# A helical minibinder against a polymerase beta nucleotidyltransferase domain

The target was a polymerase beta nucleotidyltransferase domain-containing protein from the bacterial candidate phyla.

Target sequence: MFSMLDRYIPQIKEVIKDFDPSLRNRYFIFGSSISKERFNDIDIGVIGANASGIRVSDLKEKIEDTTIPYFFDIIDFDSAEKSFTDYVFNNKVLWMN

Starting binder, 83 residues: MEELRELFEEVERYLRRVRDGEDTVENLVEVVIKLRKFNRKMEEVGSEEANELQEELIDGYVELVDEGRFPEEVLRKVRERLQ

Computed backbone of the complex, before any changes:
């Protein structure tokens, strides 16, 4: 196993597909969970939520209703501060779609 | 680290209860919630010891998941506790 995150990637993708079947938004994992072999909370960014009307809290509920043993932080990148989003995209991210 | 070890012992206690035949819905719910809290606490503690404790808990948890010990009823109750 390349990292502990790799075990859960298929489940995360499946939940996202069930949540957003047409994949109108872009979803990605960022932060320590992709930069470390072991990690804490899993950070997911969402792009397009303003246009689609999707509430990121609904994704959080759906993904935490699994056996994945981590809390998730779902961040709406449409409403986040530019300095934060610039910082995140200056580092590696892992696209789910 | 002292708080992380307390969380470790708590998760380990519930994992042991389940393995010893006390695999009630309530005990299974505690395993999920406490393990998630442990993993969240790891953010504040970055050490080789903390990583070893996490690996031990995750290995034990994955065994239970692979055995199918967490039906939808358990997951629904986890969600109720997190509200």
């Amino acid at each position: 196993m390349f990292s502990m995150l790799d075990r859960y990637i298929p489940q995360i993708k499946e939940v996202i597909k069930d949540f957003d079947p047409s994949l109108r938004n872009r979803y990605f994992i960022f932060g320590s969970s992709i930069s470390k072999e072991r990690f804490n909370d899993i950070d997911i960014g969402v792009i397009g939520a303003n246009a689609s009307g999707i509430r990121v809290s609904d994704l959080k509920e759906k993904i935490e209703d699994t056996t994945i043993p981590y809390f998730f932080d779902i961040i709406d990148f449409d409403s986040a501060e530019k300095s934060f989003t610039d910082y995140v995209f200056n580092n590696k991210v892992l696209w789910m779609n | 680290m002292e708080e992380l070890r307390e969380l470790f012992e708590e998760v380990e206690r519930y994992l042991r209860r389940v393995r010893d035949g006390e695999d009630t819905v309530e005990n299974l719910v505690e395993v999920v919630i406490k393990l998630r809290k442990f993993n969240r606490k790891m953010e504040e503690v970055g050490s080789e010891e903390a990583n070893e404790l996490q690996e031990e808990l995750i290995d034990g948890y994955v065994e239970l998941v692979d055995e199918g010990r967490f039906p939808e009823e358990v997951l629904r109750k986890v969600r109720e506790r997190l509200q």

The site combined helical residues (Met4, Arg7, Tyr8, Glu61, Glu64 and Asp65) with two loop stretches, the largely polar Lys36 to Asp41 and the more hydrophobic Thr66 to Phe71. The binder faced it mainly with helices 2, 3 and 4. All structures and binding changes here came from a computer model's assessment of predicted interfaces, and none was measured.

Each mutant was built on the running best, initially the starting binder, and compared with it. Swaps always refer to binder residues.

## Helix 3 and the target's Arg38

Swapping Gln54 to Arg lowered predicted affinity. This helix 3 glutamine had only grazed the target's Met4, Arg38, Phe39 and Tyr70, and the mutant could not be placed reliably. An added positive charge near the target's Arg38 may have been unwelcome.

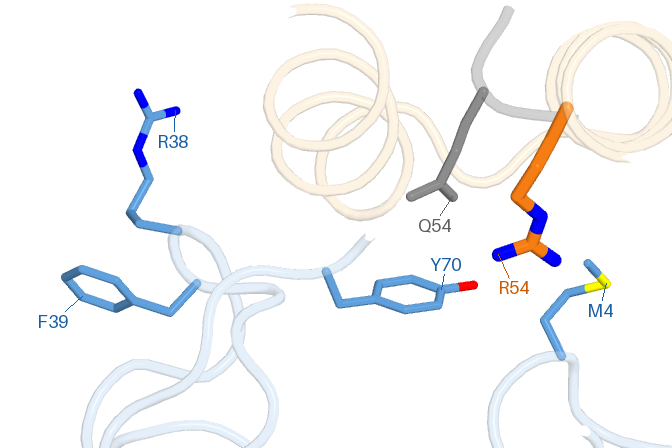
Gln54 to Arg near the target's Met4, Arg38, Phe39 and Tyr70, with the old side chain gray, the new one orange and target residues blue. Throughout, dashed lines are the polar contacts of just the one model drawn; the description keeps to bonds found in a majority of the models.

Gln54 to Arg together with Glu55 to Asp scored below the running best. Arg54 brushed the target's Met4 and Arg38, while Asp55 kept no lasting contact in place of the glutamate's salt bridge to Arg38. Since Arg54 had also fared poorly alone, the aspartate could not be singled out.

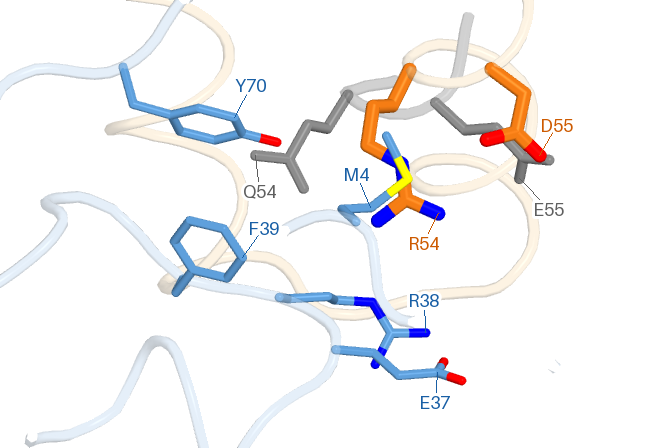
Gln54 to Arg and Glu55 to Asp, with the target's Met4, Glu37, Arg38, Phe39 and Tyr70.

Asn51 to Phe, on the same helix, left predicted affinity about level. The ring lay against the target's Arg38, as the asparagine had. Binder Glu55 lost its salt bridge and binder Arg36 its packing on the target's Glu64, with no evident net cost. The swap was not kept.

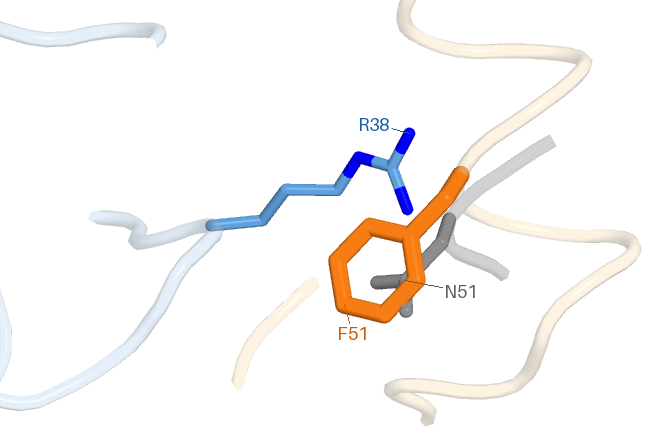
Asn51 to Phe beside the target's Arg38.

With Glu55 to His and Leu75 to Ile, predicted affinity was lower. Glu55 had paired with the target's Arg38, and Leu75 on helix 4 had rested on the target's Asp65, Thr66 and Thr67. No dependable pose emerged, so either the lost charge or the altered branching could have been responsible.

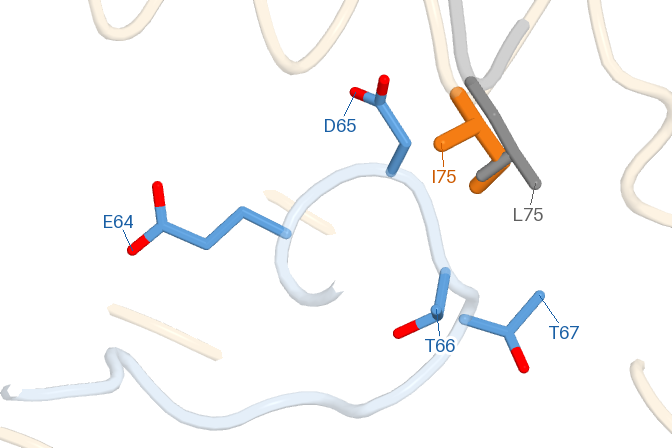
Leu75 to Ile, with the target's Glu64, Asp65, Thr66 and Thr67.

## Helix 2 and the loop around the target's Pro69

The Arg36 to Phe mutant scored far below the running best. The helix 2 arginine had hydrogen-bonded to the target's backbone at Glu64, Thr66 and Ile68 and packed against Glu64, Pro69, Tyr70 and Phe71. The mutant's placement was uncertain, but a rigid, nonpolar ring plausibly fitted badly among these backbone groups.

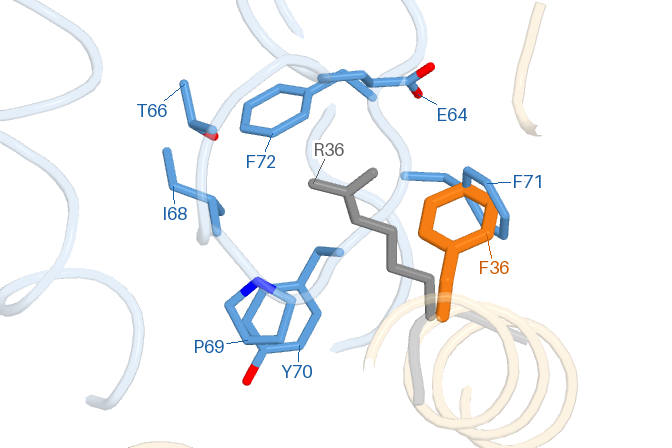
Arg36 to Phe, superimposed on the earlier design's pose, with the target's Glu64, Thr66, Ile68, Pro69, Tyr70, Phe71 and Phe72.

Combining Asn39 to Trp with Asp66 to Trp made predicted affinity much lower. Asn39 on helix 2 had hydrogen-bonded to the backbone of the target's Pro69 and touched Tyr70, whereas Asp66 on helix 3 had no persistent partner. The model found no convincing arrangement. Crowding at position 39 was a reasonable suspect, though neither swap was tested alone.

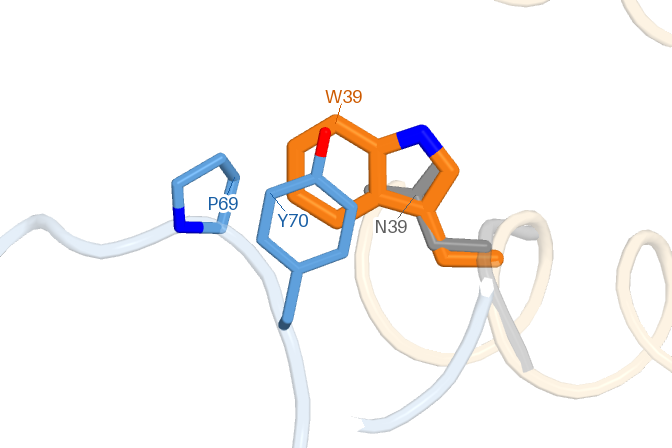
Asn39 to Trp, overlaid on the earlier design's pose, with the target's Pro69 and Tyr70.

Leu35 to Ala plus Glu55 to Leu scored well below the running best, a large drop. Leu35 on helix 2 had covered the target's Pro69, and Glu55 had formed the salt bridge to Arg38. The pair removed hydrophobic bulk at one spot and charge at another, and without a trustworthy pose their effects could not be separated.

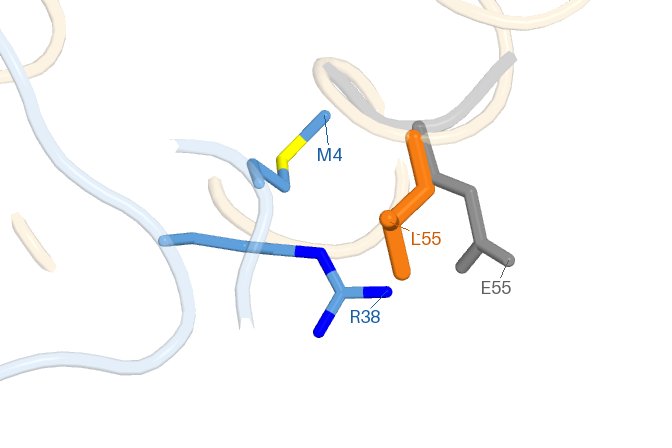
Glu55 to Leu, laid over the earlier design's pose, with the target's Met4 and Arg38.

## The polar edges near the target's Arg7 and Asn40

Val62 to Asp raised predicted affinity. The helix 3 valine had merely leaned on the target's Arg7, whereas the aspartate formed a salt bridge with it and a hydrogen bond to Tyr8. Matching the arginine's charge probably explained the gain.

Elsewhere, binder Met42 reached the target's Arg38, and binder Glu43 gained a salt bridge to Lys36 and packing on Phe39. The binder's Glu55 salt bridge and Arg36 contact with Glu64 dropped out. This mutant became the running best.

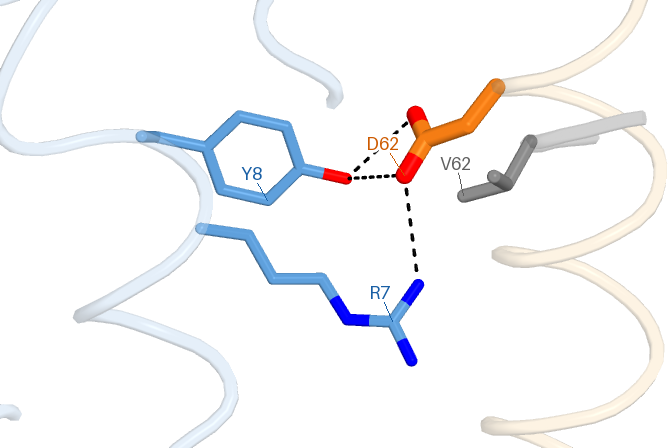
Val62 to Asp, with the target's Arg7 and Tyr8.

After Glu43 to Gly, predicted affinity was much higher. The helix 2 glutamate had a salt bridge to the target's Lys36, a hydrogen bond to Asn40 and packing on Phe39 and Asn40. Glycine instead hydrogen-bonded to Lys36 and Asn40 through its backbone. Removing the side chain may have let the helix settle closer to this loop, outweighing the lost charge pair.

Helix 3 contacts shifted too. Binder Gln54 gained a hydrogen bond to the target's Arg38, and Glu55 gained salt bridges to Arg7 and Arg38. Binder Asn51 lost a hydrogen bond to Arg38, and Ile58 its packing on Met4 and Arg7. Gly43 was carried forward alongside Asp62.

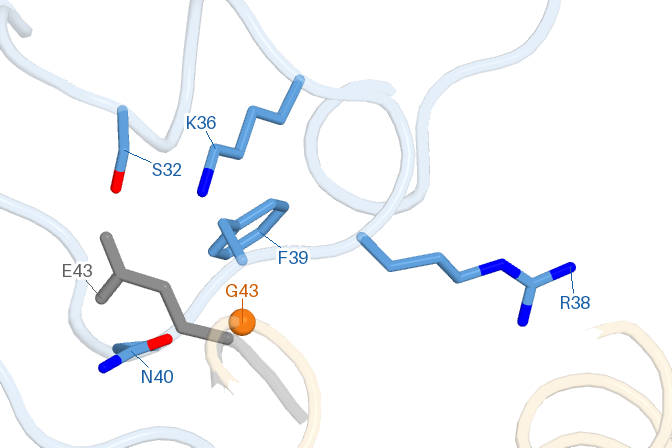
Glu43 to Gly, with the target's Ser32, Lys36, Arg38, Phe39 and Asn40.

Leu35 to Val with Asn51 to Gln scored below the new running best. Both positions kept their target partners, Pro69 and Arg38 respectively. Binder Ile58 packed on Met4, Arg7 and Pro69, but Gln54 lost its hydrogen bond to Arg38 and Glu55 its salt bridges. The added packing apparently did not make up for those polar contacts.

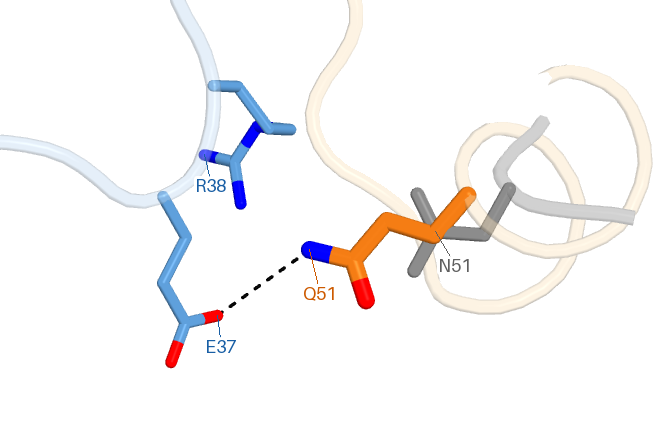
Asn51 to Gln, with the target's Glu37 and Arg38.

The mutant carrying Lys37 to Phe and Glu55 to Asp scored above the running best. On helix 2, Phe37 took over the lysine's contact with the target's Phe71, plausibly a better match of ring against ring. Asp55 kept the salt bridge to the target's Arg38 but not to Arg7. Neither swap could be credited alone, and both were kept.

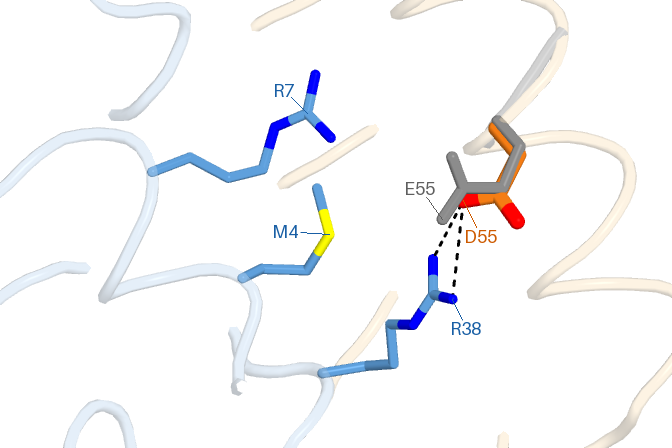
Glu55 to Asp, with the target's Met4, Arg7 and Arg38.

## Helix 4 and the target's Glu64 to Phe71 stretch

Predicted affinity hardly moved with Arg76 to Glu. Both side chains only skimmed the target's Asp65, although binder Arg79 stopped packing on it. This helix 4 position seemed too peripheral for its charge to matter, and Arg76 stayed.

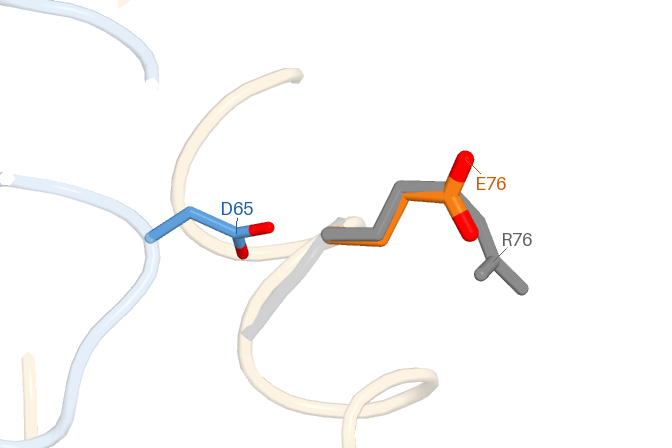
Arg76 to Glu near the target's Asp65.

Arg36 to Gln scored about even with the running best and was not adopted. Glutamine preserved the packing on the target's Pro69, Tyr70 and Phe71 without the arginine's hydrogen bonds to the backbone. Binder Arg79 gained contact with Glu64, while Gly43 lost its bond to Asn40 and Phe70 its contact with Thr67. The arginine's bonds thus appeared dispensable here, at least with a flexible polar replacement.

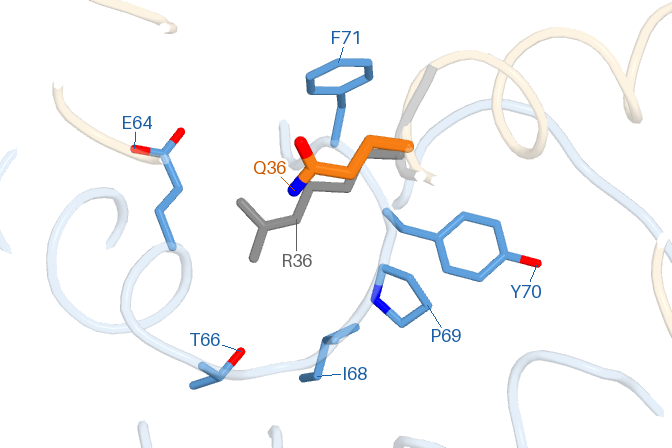
Arg36 to Gln, with the target's Glu64, Thr66, Ile68, Pro69, Tyr70 and Phe71.

Shortening Leu75 to Val gave a lower predicted affinity. Valine still touched the target's Asp65 and Thr66 but no longer reached Thr67, and binder Gly43 lost its hydrogen bond to Lys36. Leucine's shape probably filled this spot better than a beta-branched side chain, which would also fit the earlier mutant containing Ile75.

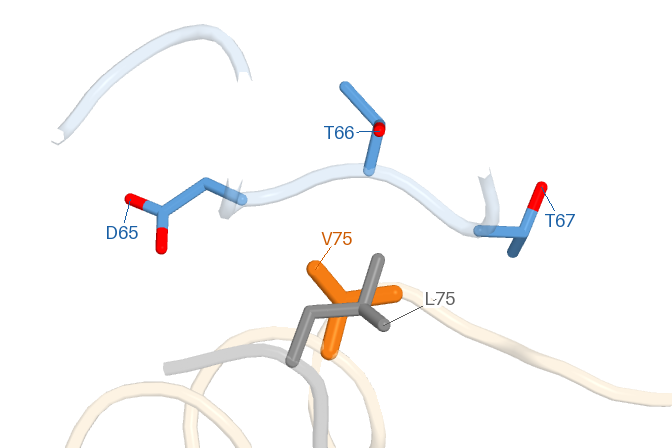
Leu75 to Val, with the target's Asp65, Thr66 and Thr67.

Arg79 to Met made little difference to predicted affinity. The helix 4 arginine had packed on the target's Glu61 and Asp65 and formed a salt bridge with Asp65. Methionine kept the packing and added Glu64, which binder Arg36 now touched too. Extra packing may have offset the missing charge pair. The running best was unchanged.

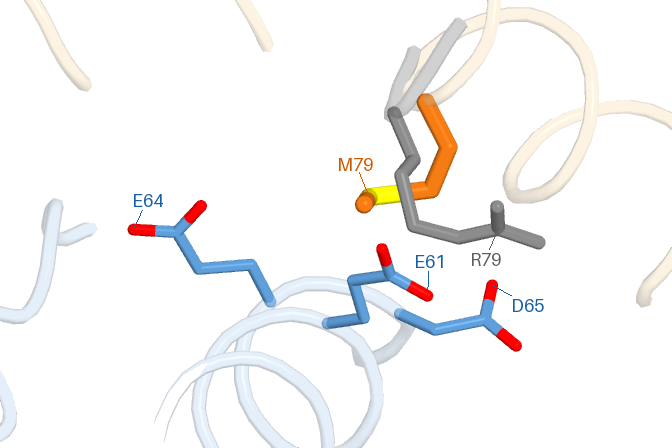
Arg79 to Met, with the target's Glu61, Glu64 and Asp65.

## Helices 2 and 3 around the target's Tyr70 and Met4

Arg36 to Val paired with Gln54 to Tyr scored far below the running best. Val36 packed on the target's Pro69, Tyr70 and Phe71 but made no hydrogen bonds to its backbone. Tyr54 lay against Met4, giving up the glutamine's hydrogen bonds to Arg38 and Tyr70.

Binder Gly43 also lost its bonds to the target's Lys36 and Asn40, and Asp55 its salt bridge. New contacts from binder Asn51 to Arg38 and Arg79 to Glu64 did not compensate. Because Gln36 had managed without the arginine's bonds, the wider polar losses were a likelier explanation, though neither swap was isolated.

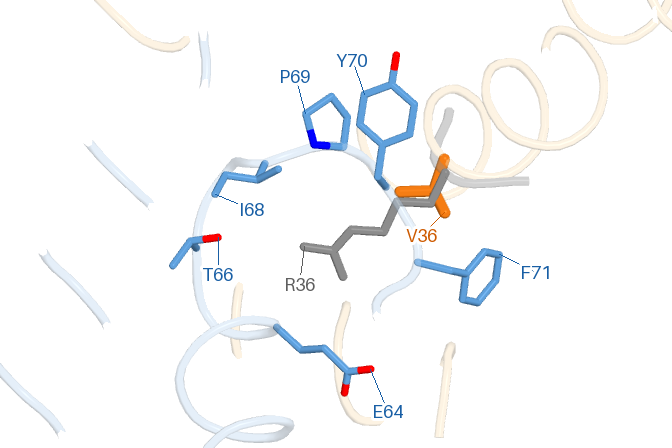
Arg36 to Val, with the target's Glu64, Thr66, Ile68, Pro69, Tyr70 and Phe71.

Ile58 to Trp left predicted affinity far lower. The helix 3 isoleucine had been in only light contact with the target's Met4, Arg7, Tyr8 and Pro69, and the mutant yielded no reliable pose. Light contact need not mean spare room, and the indole was probably too large.

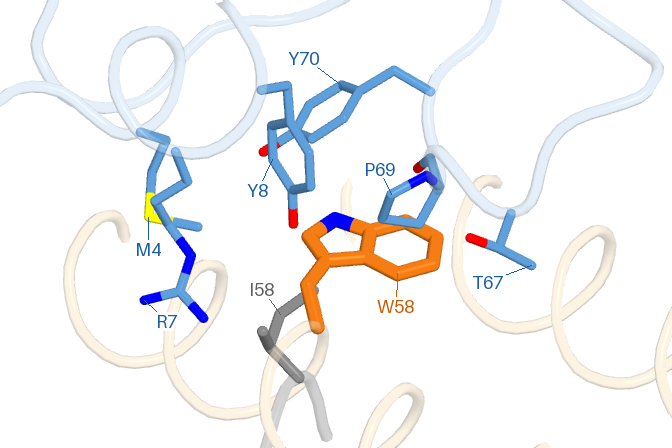
Ile58 to Trp, superimposed on the earlier design's pose, with the target's Met4, Arg7, Tyr8, Thr67, Pro69 and Tyr70.

## What the predictions favored

The best design carried Lys37 to Phe, Glu43 to Gly, Glu55 to Asp and Val62 to Asp. It scored far above the starting binder, with a confidently predicted interface.

Final sequence: MEELRELFEEVERYLRRVRDGEDTVENLVEVVIKLRFFNRKMGEVGSEEANELQDELIDGYDELVDEGRFPEEVLRKVRERLQ

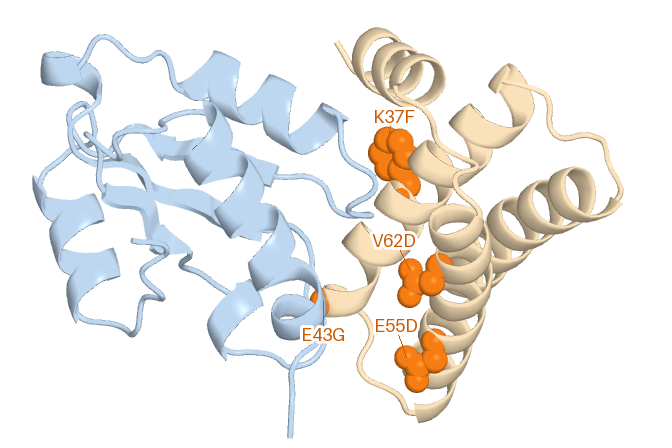
The whole final complex, with the target pale blue, the binder pale orange and side chains differing from the start as orange spheres.

The predictions favored a binder that covered the target's Thr67 to Phe71 stretch with well-fitted side chains. Binder Leu35 and Tyr61 met Pro69, Phe37 and Leu82 met Phe71, and Leu75, Val65 and Phe70 met Thr67. Binder Asn39 and Tyr61 bonded to the loop's backbone, and position 36 suited a flexible polar residue, Arg or Gln.

Around that core, the model preferred acids facing the target's arginines, with binder Asp62 at Arg7 and Asp55 at Arg38, and neutral Gln54 bonding to Arg38 and Tyr70. Glycine at binder position 43, bonding through its backbone to the target's Lys36 and Asn40, gave the largest predicted gain. Binder Arg40 paired with the target's Asp41 but was never varied, while positions 51, 76 and 79 tolerated the single swaps tried.

The predictions argued against large aromatics at binder positions 36 and 58, arginine at 54 and valine at 75. Shrinking Leu35, enlarging Asn39 and removing the acid at 55 also looked unfavorable, though each was tried only alongside another swap.